A nanobody against clostridial CbiX

One valine, on a helix of the target, has four hydrophobic binder side chains gathered around it when this story begins. The target is CbiX, a cobalamin (vitamin B12) biosynthesis protein from Clostridia, possibly just one domain of it, and the binder is a nanobody of 124 residues.

Here is the target: MKALLIIAHGSRVDDSAGVMERLASKLKGMGRYDLAEVAYVQFQQPGIGEAVARLVERGAKEIVAVPAFLFRGVHVTRDIPGELKVSKDAHPGVKIFLAEPIGYDERICEILAERAAGEVVEIS

And here is the starting nanobody, numbered sequentially rather than by an antibody scheme: QVQLVESVGGLVQPGDSLRLSCAASGPTELIILMAWFRQVPGKEREFVSHILRSGGARYADSVEGRFTISRDSAKRTVYLQMNTLAPEDTAAYYCAAISYDPESKNEFDVTTSWGQGTLVTVSS

Co-folded model of the target and the binder:
Amino acid sequence: MKALLIIAHGSRVDDSAGVMERLASKLKGMGRYDLAEVAYVQFQQPGIGEAVARLVERGAKEIVAVPAFLFRGVHVTRDIPGELKVSKDAHPGVKIFLAEPIGYDERICEILAERAAGEVVEIS
Amino acid sequence: QVQLVESVGGLVQPGDSLRLSCAASGPTELIILMAWFRQVPGKEREFVSHILRSGGARYADSVEGRFTISRDSAKRTVYLQMNTLAPEDTAAYYCAAISYDPESKNEFDVTTSWGQGTLVTVSS
């Protein structure tokens, strides 16, 4: 059984959980993964360790982790690989893979252009 | 080549507290995070807690609220304060350090260094 783990930064103050759950649900519905979960680096639950444990409990044998980050910062280069290693050490029978973050993509450019052309608020 | 030296464990009574420490030496600048695992003979090694360089901490459900991980970053020492100990907490406790692998060409490659383990026995 193959699982997708989407890793987000987390937030103290906004409802990013709704956005991330919608993304995971859509990706699962595309039929490439049997399971999908969201994890947060900080400020929200579940963390990476808890999310991996949930996937393993549900029968995952392979987990592909994807950082939902536009670029490589400290979390992508340090914290995420480290926490995934803790999970591998806790579940040695499970294969864990780390994908590249979102990075640059022309589809992101299209989204930004649509937002810029849409409804805006002037900063006074 | 990170090396870990763990404190001596002990034999305690149910309800007692005990504090473990683990001091890191060698190329400690490569350490991403430090963690505690435990193992009961004949069972798989179990995650207990970890702490990031930022100070963010995570716990296994079985110890949350009773155990606290902390660190003294000046000395590269991690601590595990274990309160309200119960017989099910009896195990060999292992300190771990997750670090970058300096010999890997892939900057995502990480490795685990393990302490020798220290026995904590909670009488039944």

Nothing here is measured in a lab: the structures are predictions, and every effect is called from a computed assessment of the interface.

That valine is the target's V86, and around it sit the binder's L33, F37, F47 and I98. The rest of the helical face is mostly charged, with R78, D79, E83, K85 and D89. The binder's H50 hydrogen-bonds to E83, and its T112 to K85 and D89. Each step mutates the best design so far, the incumbent, and is compared with it.

We begin with F108P, in CDR3. The variant looks like neither a better nor a worse predicted binder than the incumbent. The phenylalanine lies against the target's R72 and P81, while proline reaches only P81, and the binder's Y100 also loses its packing on R78. The aromatic ring seems dispensable, but we keep the starting design.

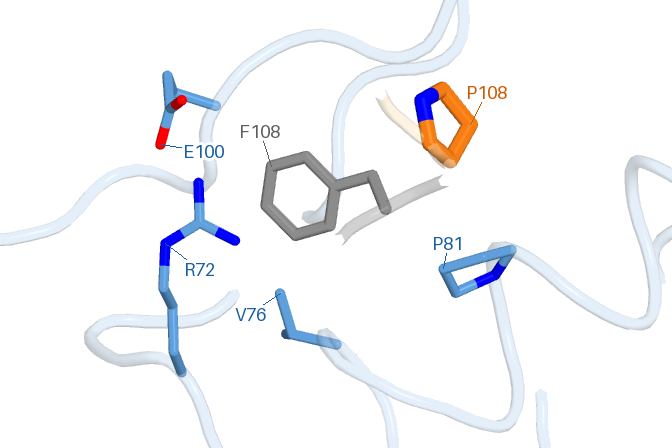
F108P beside the target's R72, V76, P81 and E100, with the old side chain gray, the new one orange and target residues blue. Dashes in these pictures mark polar contacts in a single prediction; the text goes by what most predictions agree on, which may be fewer bonds.

Next come E107G, F108L and T112Y, all in CDR3. Together they probably impair binding severely, and no reliable pose emerges. Beforehand, E107 grazes the target's R72, F108 rests on R72 and P81, and T112 bonds to K85 and D89. Tyrosine may be too bulky for that last spot, though we cannot separate the three effects.

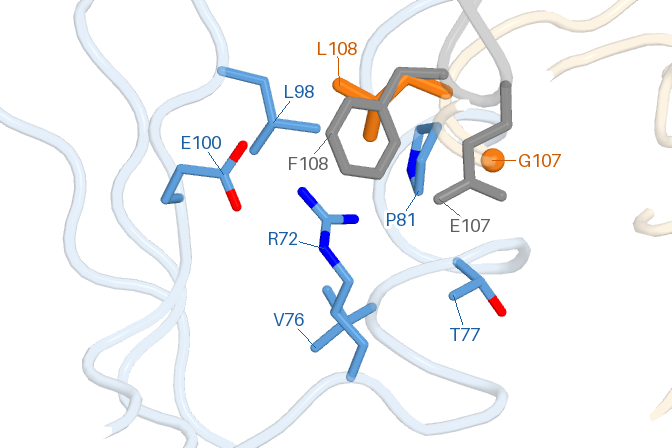
F108L and E107G, with the target's R72, V76, T77 and P81.

Now take S54D and G56R in CDR2, with I98V in CDR3. The combination is predicted to improve binding. Glycine 56 has no steady contact, but arginine hydrogen-bonds to the target's V41 backbone and Q42, and forms a salt bridge with D79. Meanwhile D54, replacing an idle serine, brings a like charge near D79. V98 keeps the target's K85 but gives up G82 and V86, and the binder's R58 leaves G47. The arginine is a tempting explanation, yet the gain belongs to the trio, which becomes the incumbent.

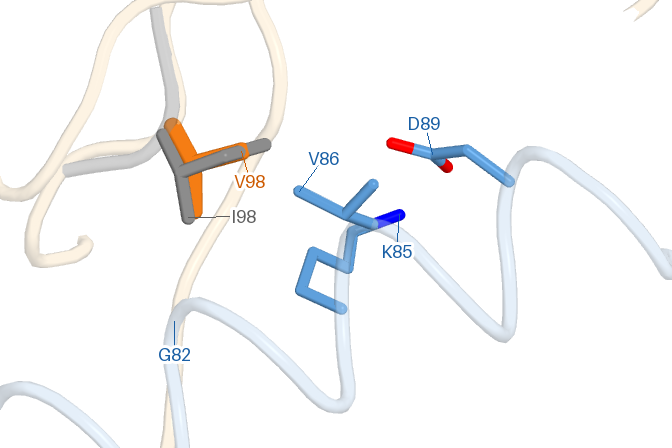
I98V, with the target's G82, K85, V86 and D89.

Then there is K105P, in CDR3. The target is expected to associate with this variant as readily as with the incumbent. Neither lysine nor proline makes steady contact, and the loop apparently tolerates a stiffer residue here. The incumbent stays.

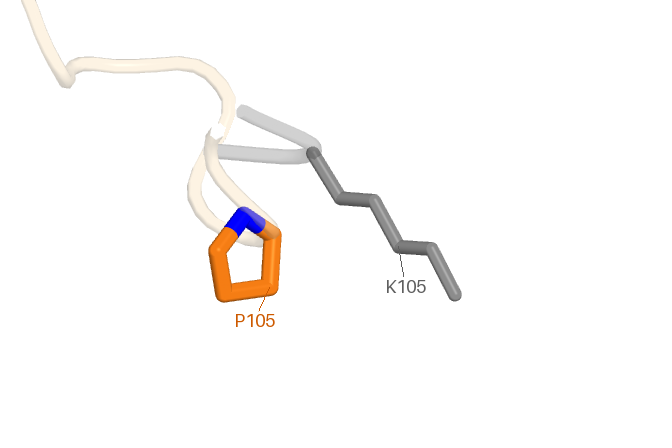
K105P, with no target residue close enough to draw.

The next step combines I32P, R58H and Y100D. Against the incumbent, its predicted binding is judged far worse, with no dependable pose. The binder's I32 and Y100 flank the target's R78, and R58 hydrogen-bonds to Q45 and the backbone of Y40 and V41. Removing both hydrophobic neighbours of R78 may be costly, but all three mutations remain suspects.

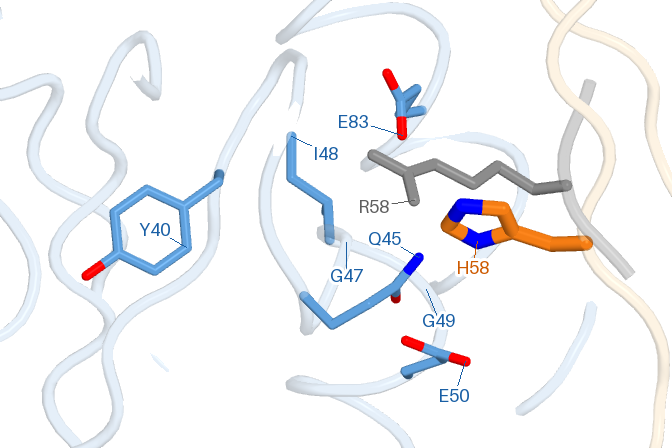
R58H, with the target's Y40, Q45, G47 and E83.

With L52F, F108D and T112K introduced, the predicted affinity falls sharply, and the complex has no convincing arrangement. In the incumbent, L52 leans on the target's E83, F108 covers R72, P81 and L98, and T112 bonds to D89. A lysine might pair with D89, but it would also sit near the target's K85, while aspartate brings charge to a partly greasy patch. Any of these could contribute.

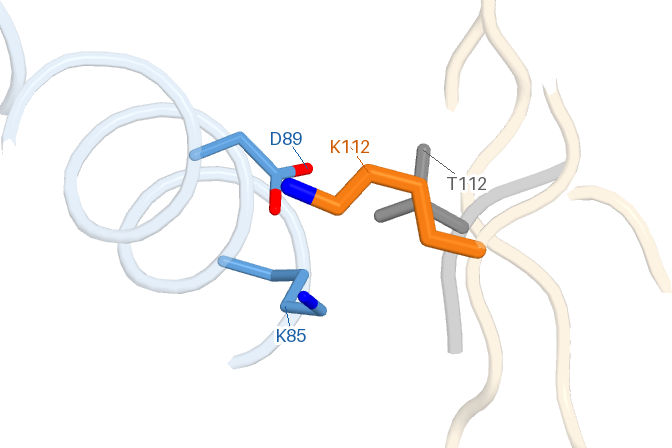
T112K laid onto the incumbent's pose, with the target's K85 and D89.

We turn to I32Q and L33K in CDR1, together with R58Y. This variant looks like a far worse predicted binder, and it finds no settled pose. It gives up the isoleucine against the target's R78, the arginine bonded to Y40, V41 and Q45, and the leucine lying across G82, E83 and V86. Burying a lysine there could be expensive even with E83 nearby, though it is not tested alone.

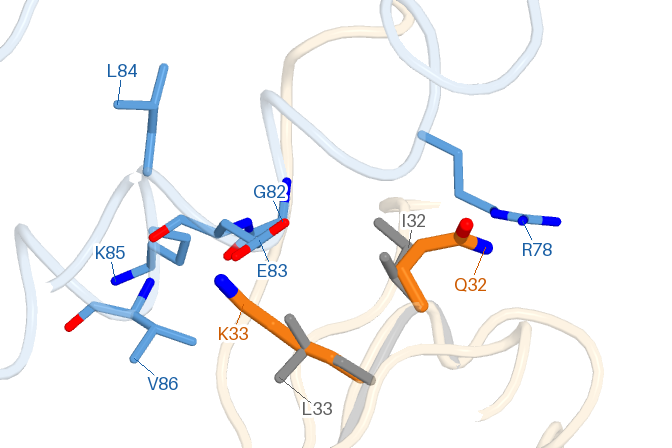
L33K and I32Q laid onto the incumbent's pose, with the target's R78, G82, E83 and V86.

Now we have R56S, R58P and F108T, which together probably make no difference to binding. Both arginines' hydrogen bonds vanish, as does the salt bridge from R56, and threonine keeps the target's P81 and L98 but not R72. However, the binder's R53 leaves the like-charged R78, packs against V74 and takes over the salt bridge with D79, while D54 no longer sits near that acid. This rearrangement may compensate. So neither R56 nor R58 is indispensable, although the incumbent retains both.

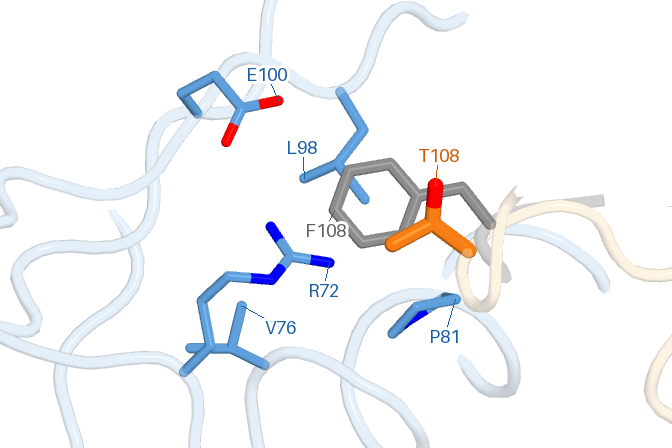
F108T, with the target's R72, V76, P81 and L98.

V98H comes next, and it is predicted to weaken binding. Valine touches only the target's K85, whereas histidine also reaches V86 and hydrogen-bonds to D89. Notice that it gains contacts and still loses. The contacts do not explain that, but a polar ring may fit poorly beside the hydrophobic cluster.

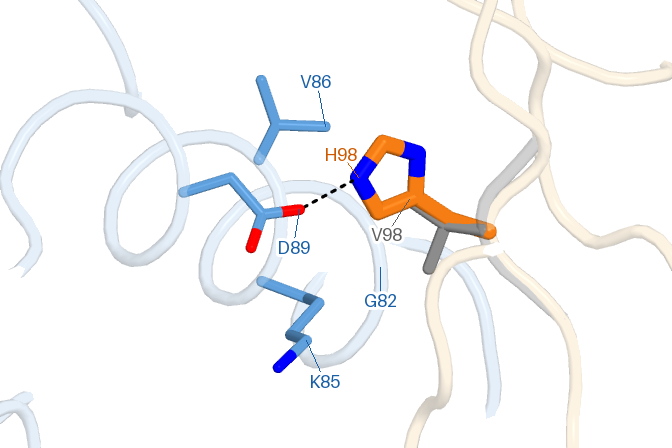
V98H, with the target's G82, K85, V86 and D89.

With A57T, in CDR2, the modelled partners associate about as readily as before. Although it lies between two contacting arginines, position 57 has no steady hold on the target as either alanine or threonine. We leave it as alanine.

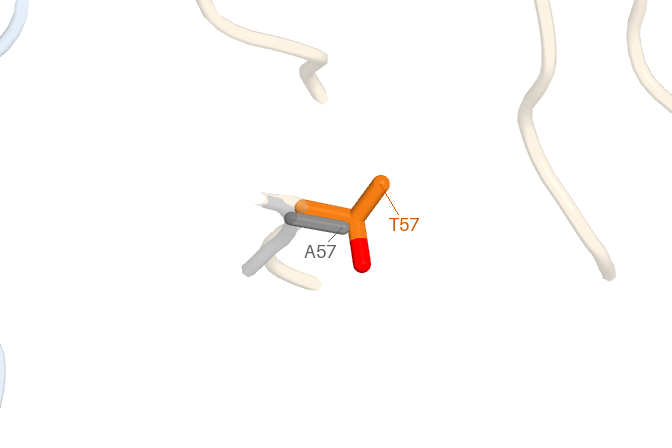
A57T, with no target residue near enough to appear.

Consider L33F, R56N and R58Y together. Their computed binding is judged far worse than the incumbent's, and no trustworthy pose remains. The mutations remove both arginines from the region of the target's V41 and put a large ring where leucine meets G82, E83 and V86. Since we have seen both arginines replaced without penalty, crowding at 33 is plausible, as is a poor fit for tyrosine at 58.

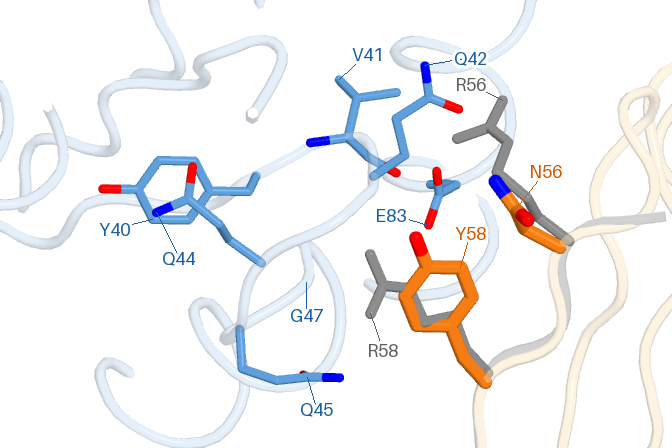
R58Y and R56N laid onto the incumbent's pose, with the target's Y40, V41, Q42 and Q45.

With L33I, D54L and T112N introduced, the expected affinity falls. Locally, things seem fine: isoleucine keeps the target's G82, E83 and V86, L54 trades repulsion from D79 for packing on Q42, and asparagine still bonds to D89 while touching K85. But the whole pose shifts. The binder's R53 moves from R78 to pair with D79, and R56 gains bonds to the backbone of Y40 and Q44, while H50 stops packing on E83. The new seating may suit the helix less well, and we cannot say which mutation causes it.

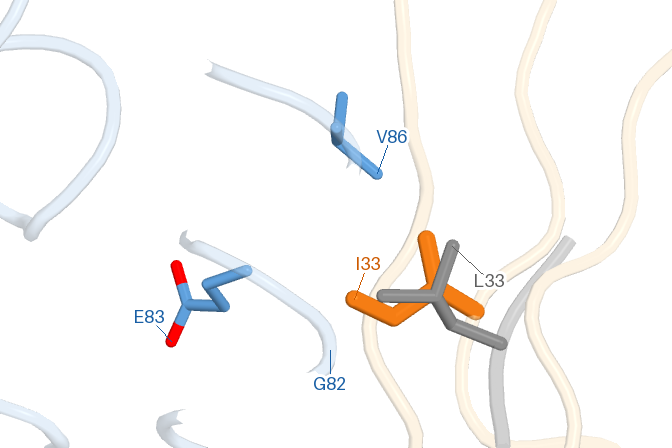
L33I, with the target's G82, E83 and V86.

Back in CDR3, the E107P variant looks like neither a stronger nor a weaker predicted binder. In this incumbent the glutamate forms a salt bridge with the target's R72, whereas proline merely brushes T77. That bridge is apparently worth little, perhaps because it lies at the rim. We keep the glutamate.

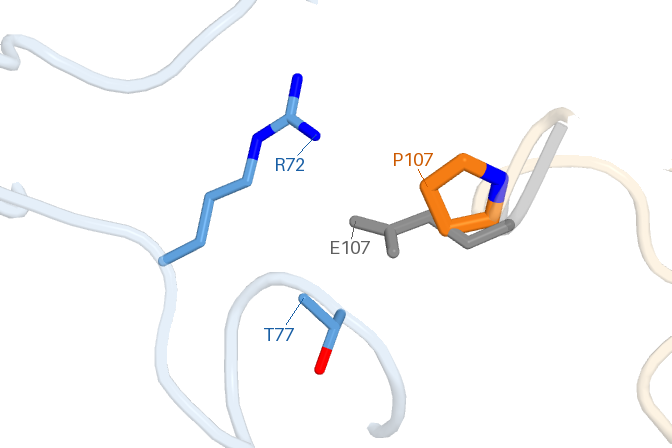
E107P, with the target's R72 and T77.

R58N, F108Y and T112A together probably impair binding a great deal, leaving no credible pose. Asparagine lacks arginine's reach toward the target's Y40, V41 and Q45, tyrosine adds a hydroxyl near R72, P81 and L98, and alanine cannot make threonine's side-chain bond to D89. Positions 58 and 108 have tolerated other replacements, which casts suspicion on 112 without isolating it.

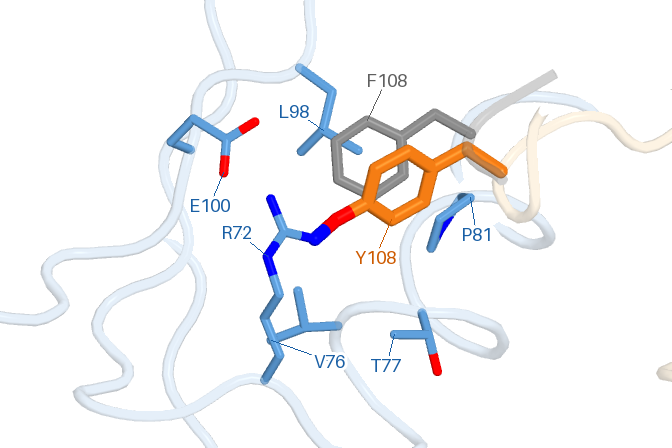
F108Y, with the target's R72, V76, P81 and L98.

The following step brings R58Y, V110D and T112E. It is predicted to weaken binding drastically, and the pose becomes uncertain. The binder's V110 had rested on the target's K85, and T112 had bonded to D89. Two new acids near D89 could repel it despite the neighbouring lysine, and the replacement of R58 may add to the damage.

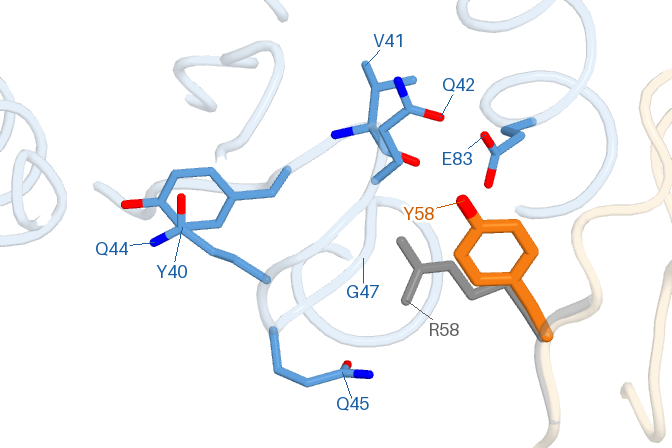
R58Y laid onto the incumbent's pose, with the target's Y40, V41, Q42 and Q45.

Now V98Q, on its own. The target is expected to associate with this variant far less readily, and no reliable pose is found. Valine had packed against the target's K85, and here a single mutation is responsible for the loss. Taken with histidine, it suggests that this position wants a hydrophobic side chain, whether for the interface or to support the base of CDR3.

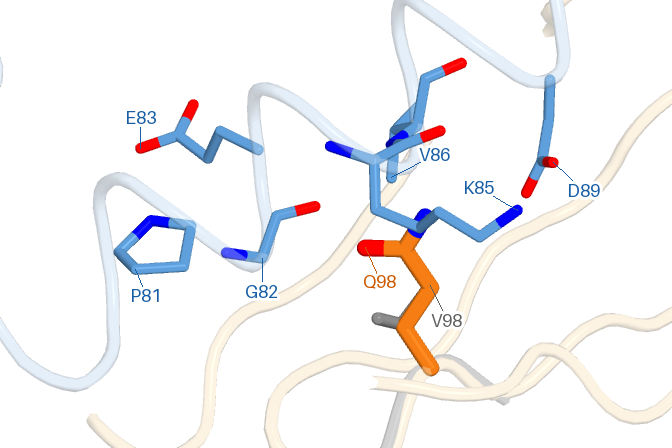
V98Q laid onto the incumbent's pose, with the target's G82, K85, V86 and D89.

Next is D109V, also in CDR3. Compared with the incumbent, its predicted binding is judged better. Neither aspartate nor valine steadily touches the target, but the neighbours respond: the binder's Y100 now packs on T77, and F108 extends to the target's V76 and E100. The effect seems indirect, perhaps through the way the loop settles. This becomes the incumbent.

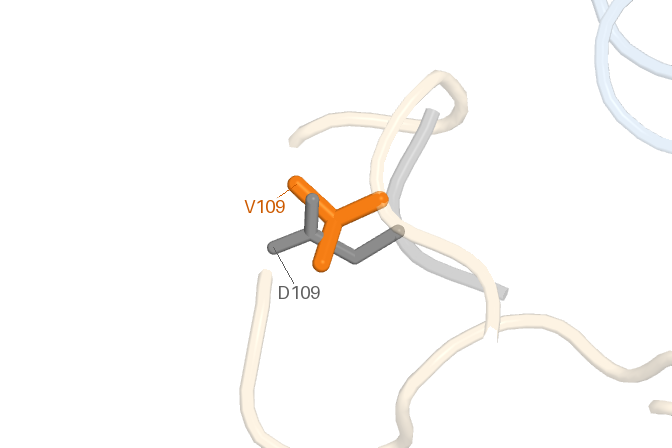
D109V, with no target residue within drawing distance.

With R53D introduced in CDR2, the predicted affinity holds steady. Arginine packs against the target's R78 despite their like charges, while aspartate only grazes it, and the binder's L52 gains contact with D79. Relieved repulsion and lost packing may cancel, and the incumbent stands.

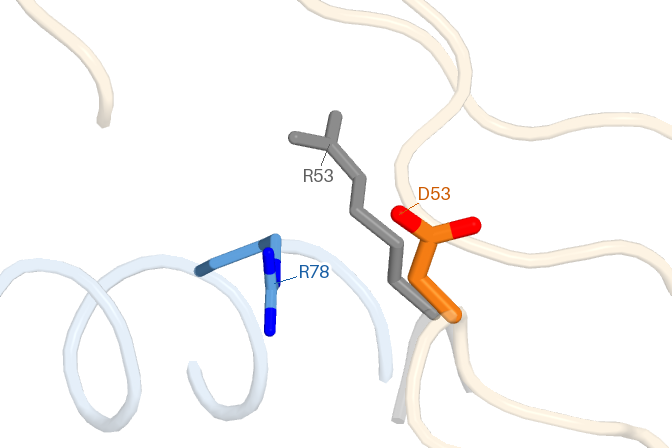
R53D, with the target's R78.

The best design overall therefore carries S54D, G56R, I98V and D109V. It is predicted to bind far better than the start, though confidence in its interface is only moderate.

Here is its sequence: QVQLVESVGGLVQPGDSLRLSCAASGPTELIILMAWFRQVPGKEREFVSHILRDGRARYADSVEGRFTISRDSAKRTVYLQMNTLAPEDTAAYYCAAVSYDPESKNEFVVTTSWGQGTLVTVSS

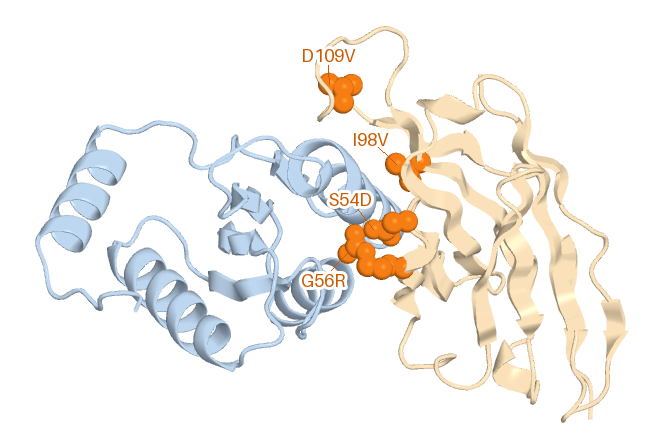
The final complex, with the target pale blue, the binder pale orange and side chains that differ from the start as orange spheres.

So what does this target want? The predictions favor a hydrophobic surface over its helix, with the binder's L33, F37 and F47 around V86, V98 and V110 against K85, and I32 and Y100 beside R78. They favor a compact aliphatic residue at 98, where histidine and glutamine each do harm alone. The binder's H50 and T112 supply hydrogen bonds to the acids E83 and D89. Keeping L33 and T112 is prudent, since every variant changing either fares worse, though always alongside other mutations.

At the edges, the predictions allow more freedom. The binder's R56 pairs with D79, and R58 ends up paired with E83, both also bonding to the target's backbone, yet they can be replaced in at least one combination. Positions 53, 57, 105, 107 and 108 each tolerate a substitution, and valine is favored over aspartate at 109, apparently for its effect on CDR3 packing. What the predictions counsel against is putting polar groups into the hydrophobic centre, probably also adding bulk or charge at 33 and 112, and assuming that another hydrogen bond means a better binder.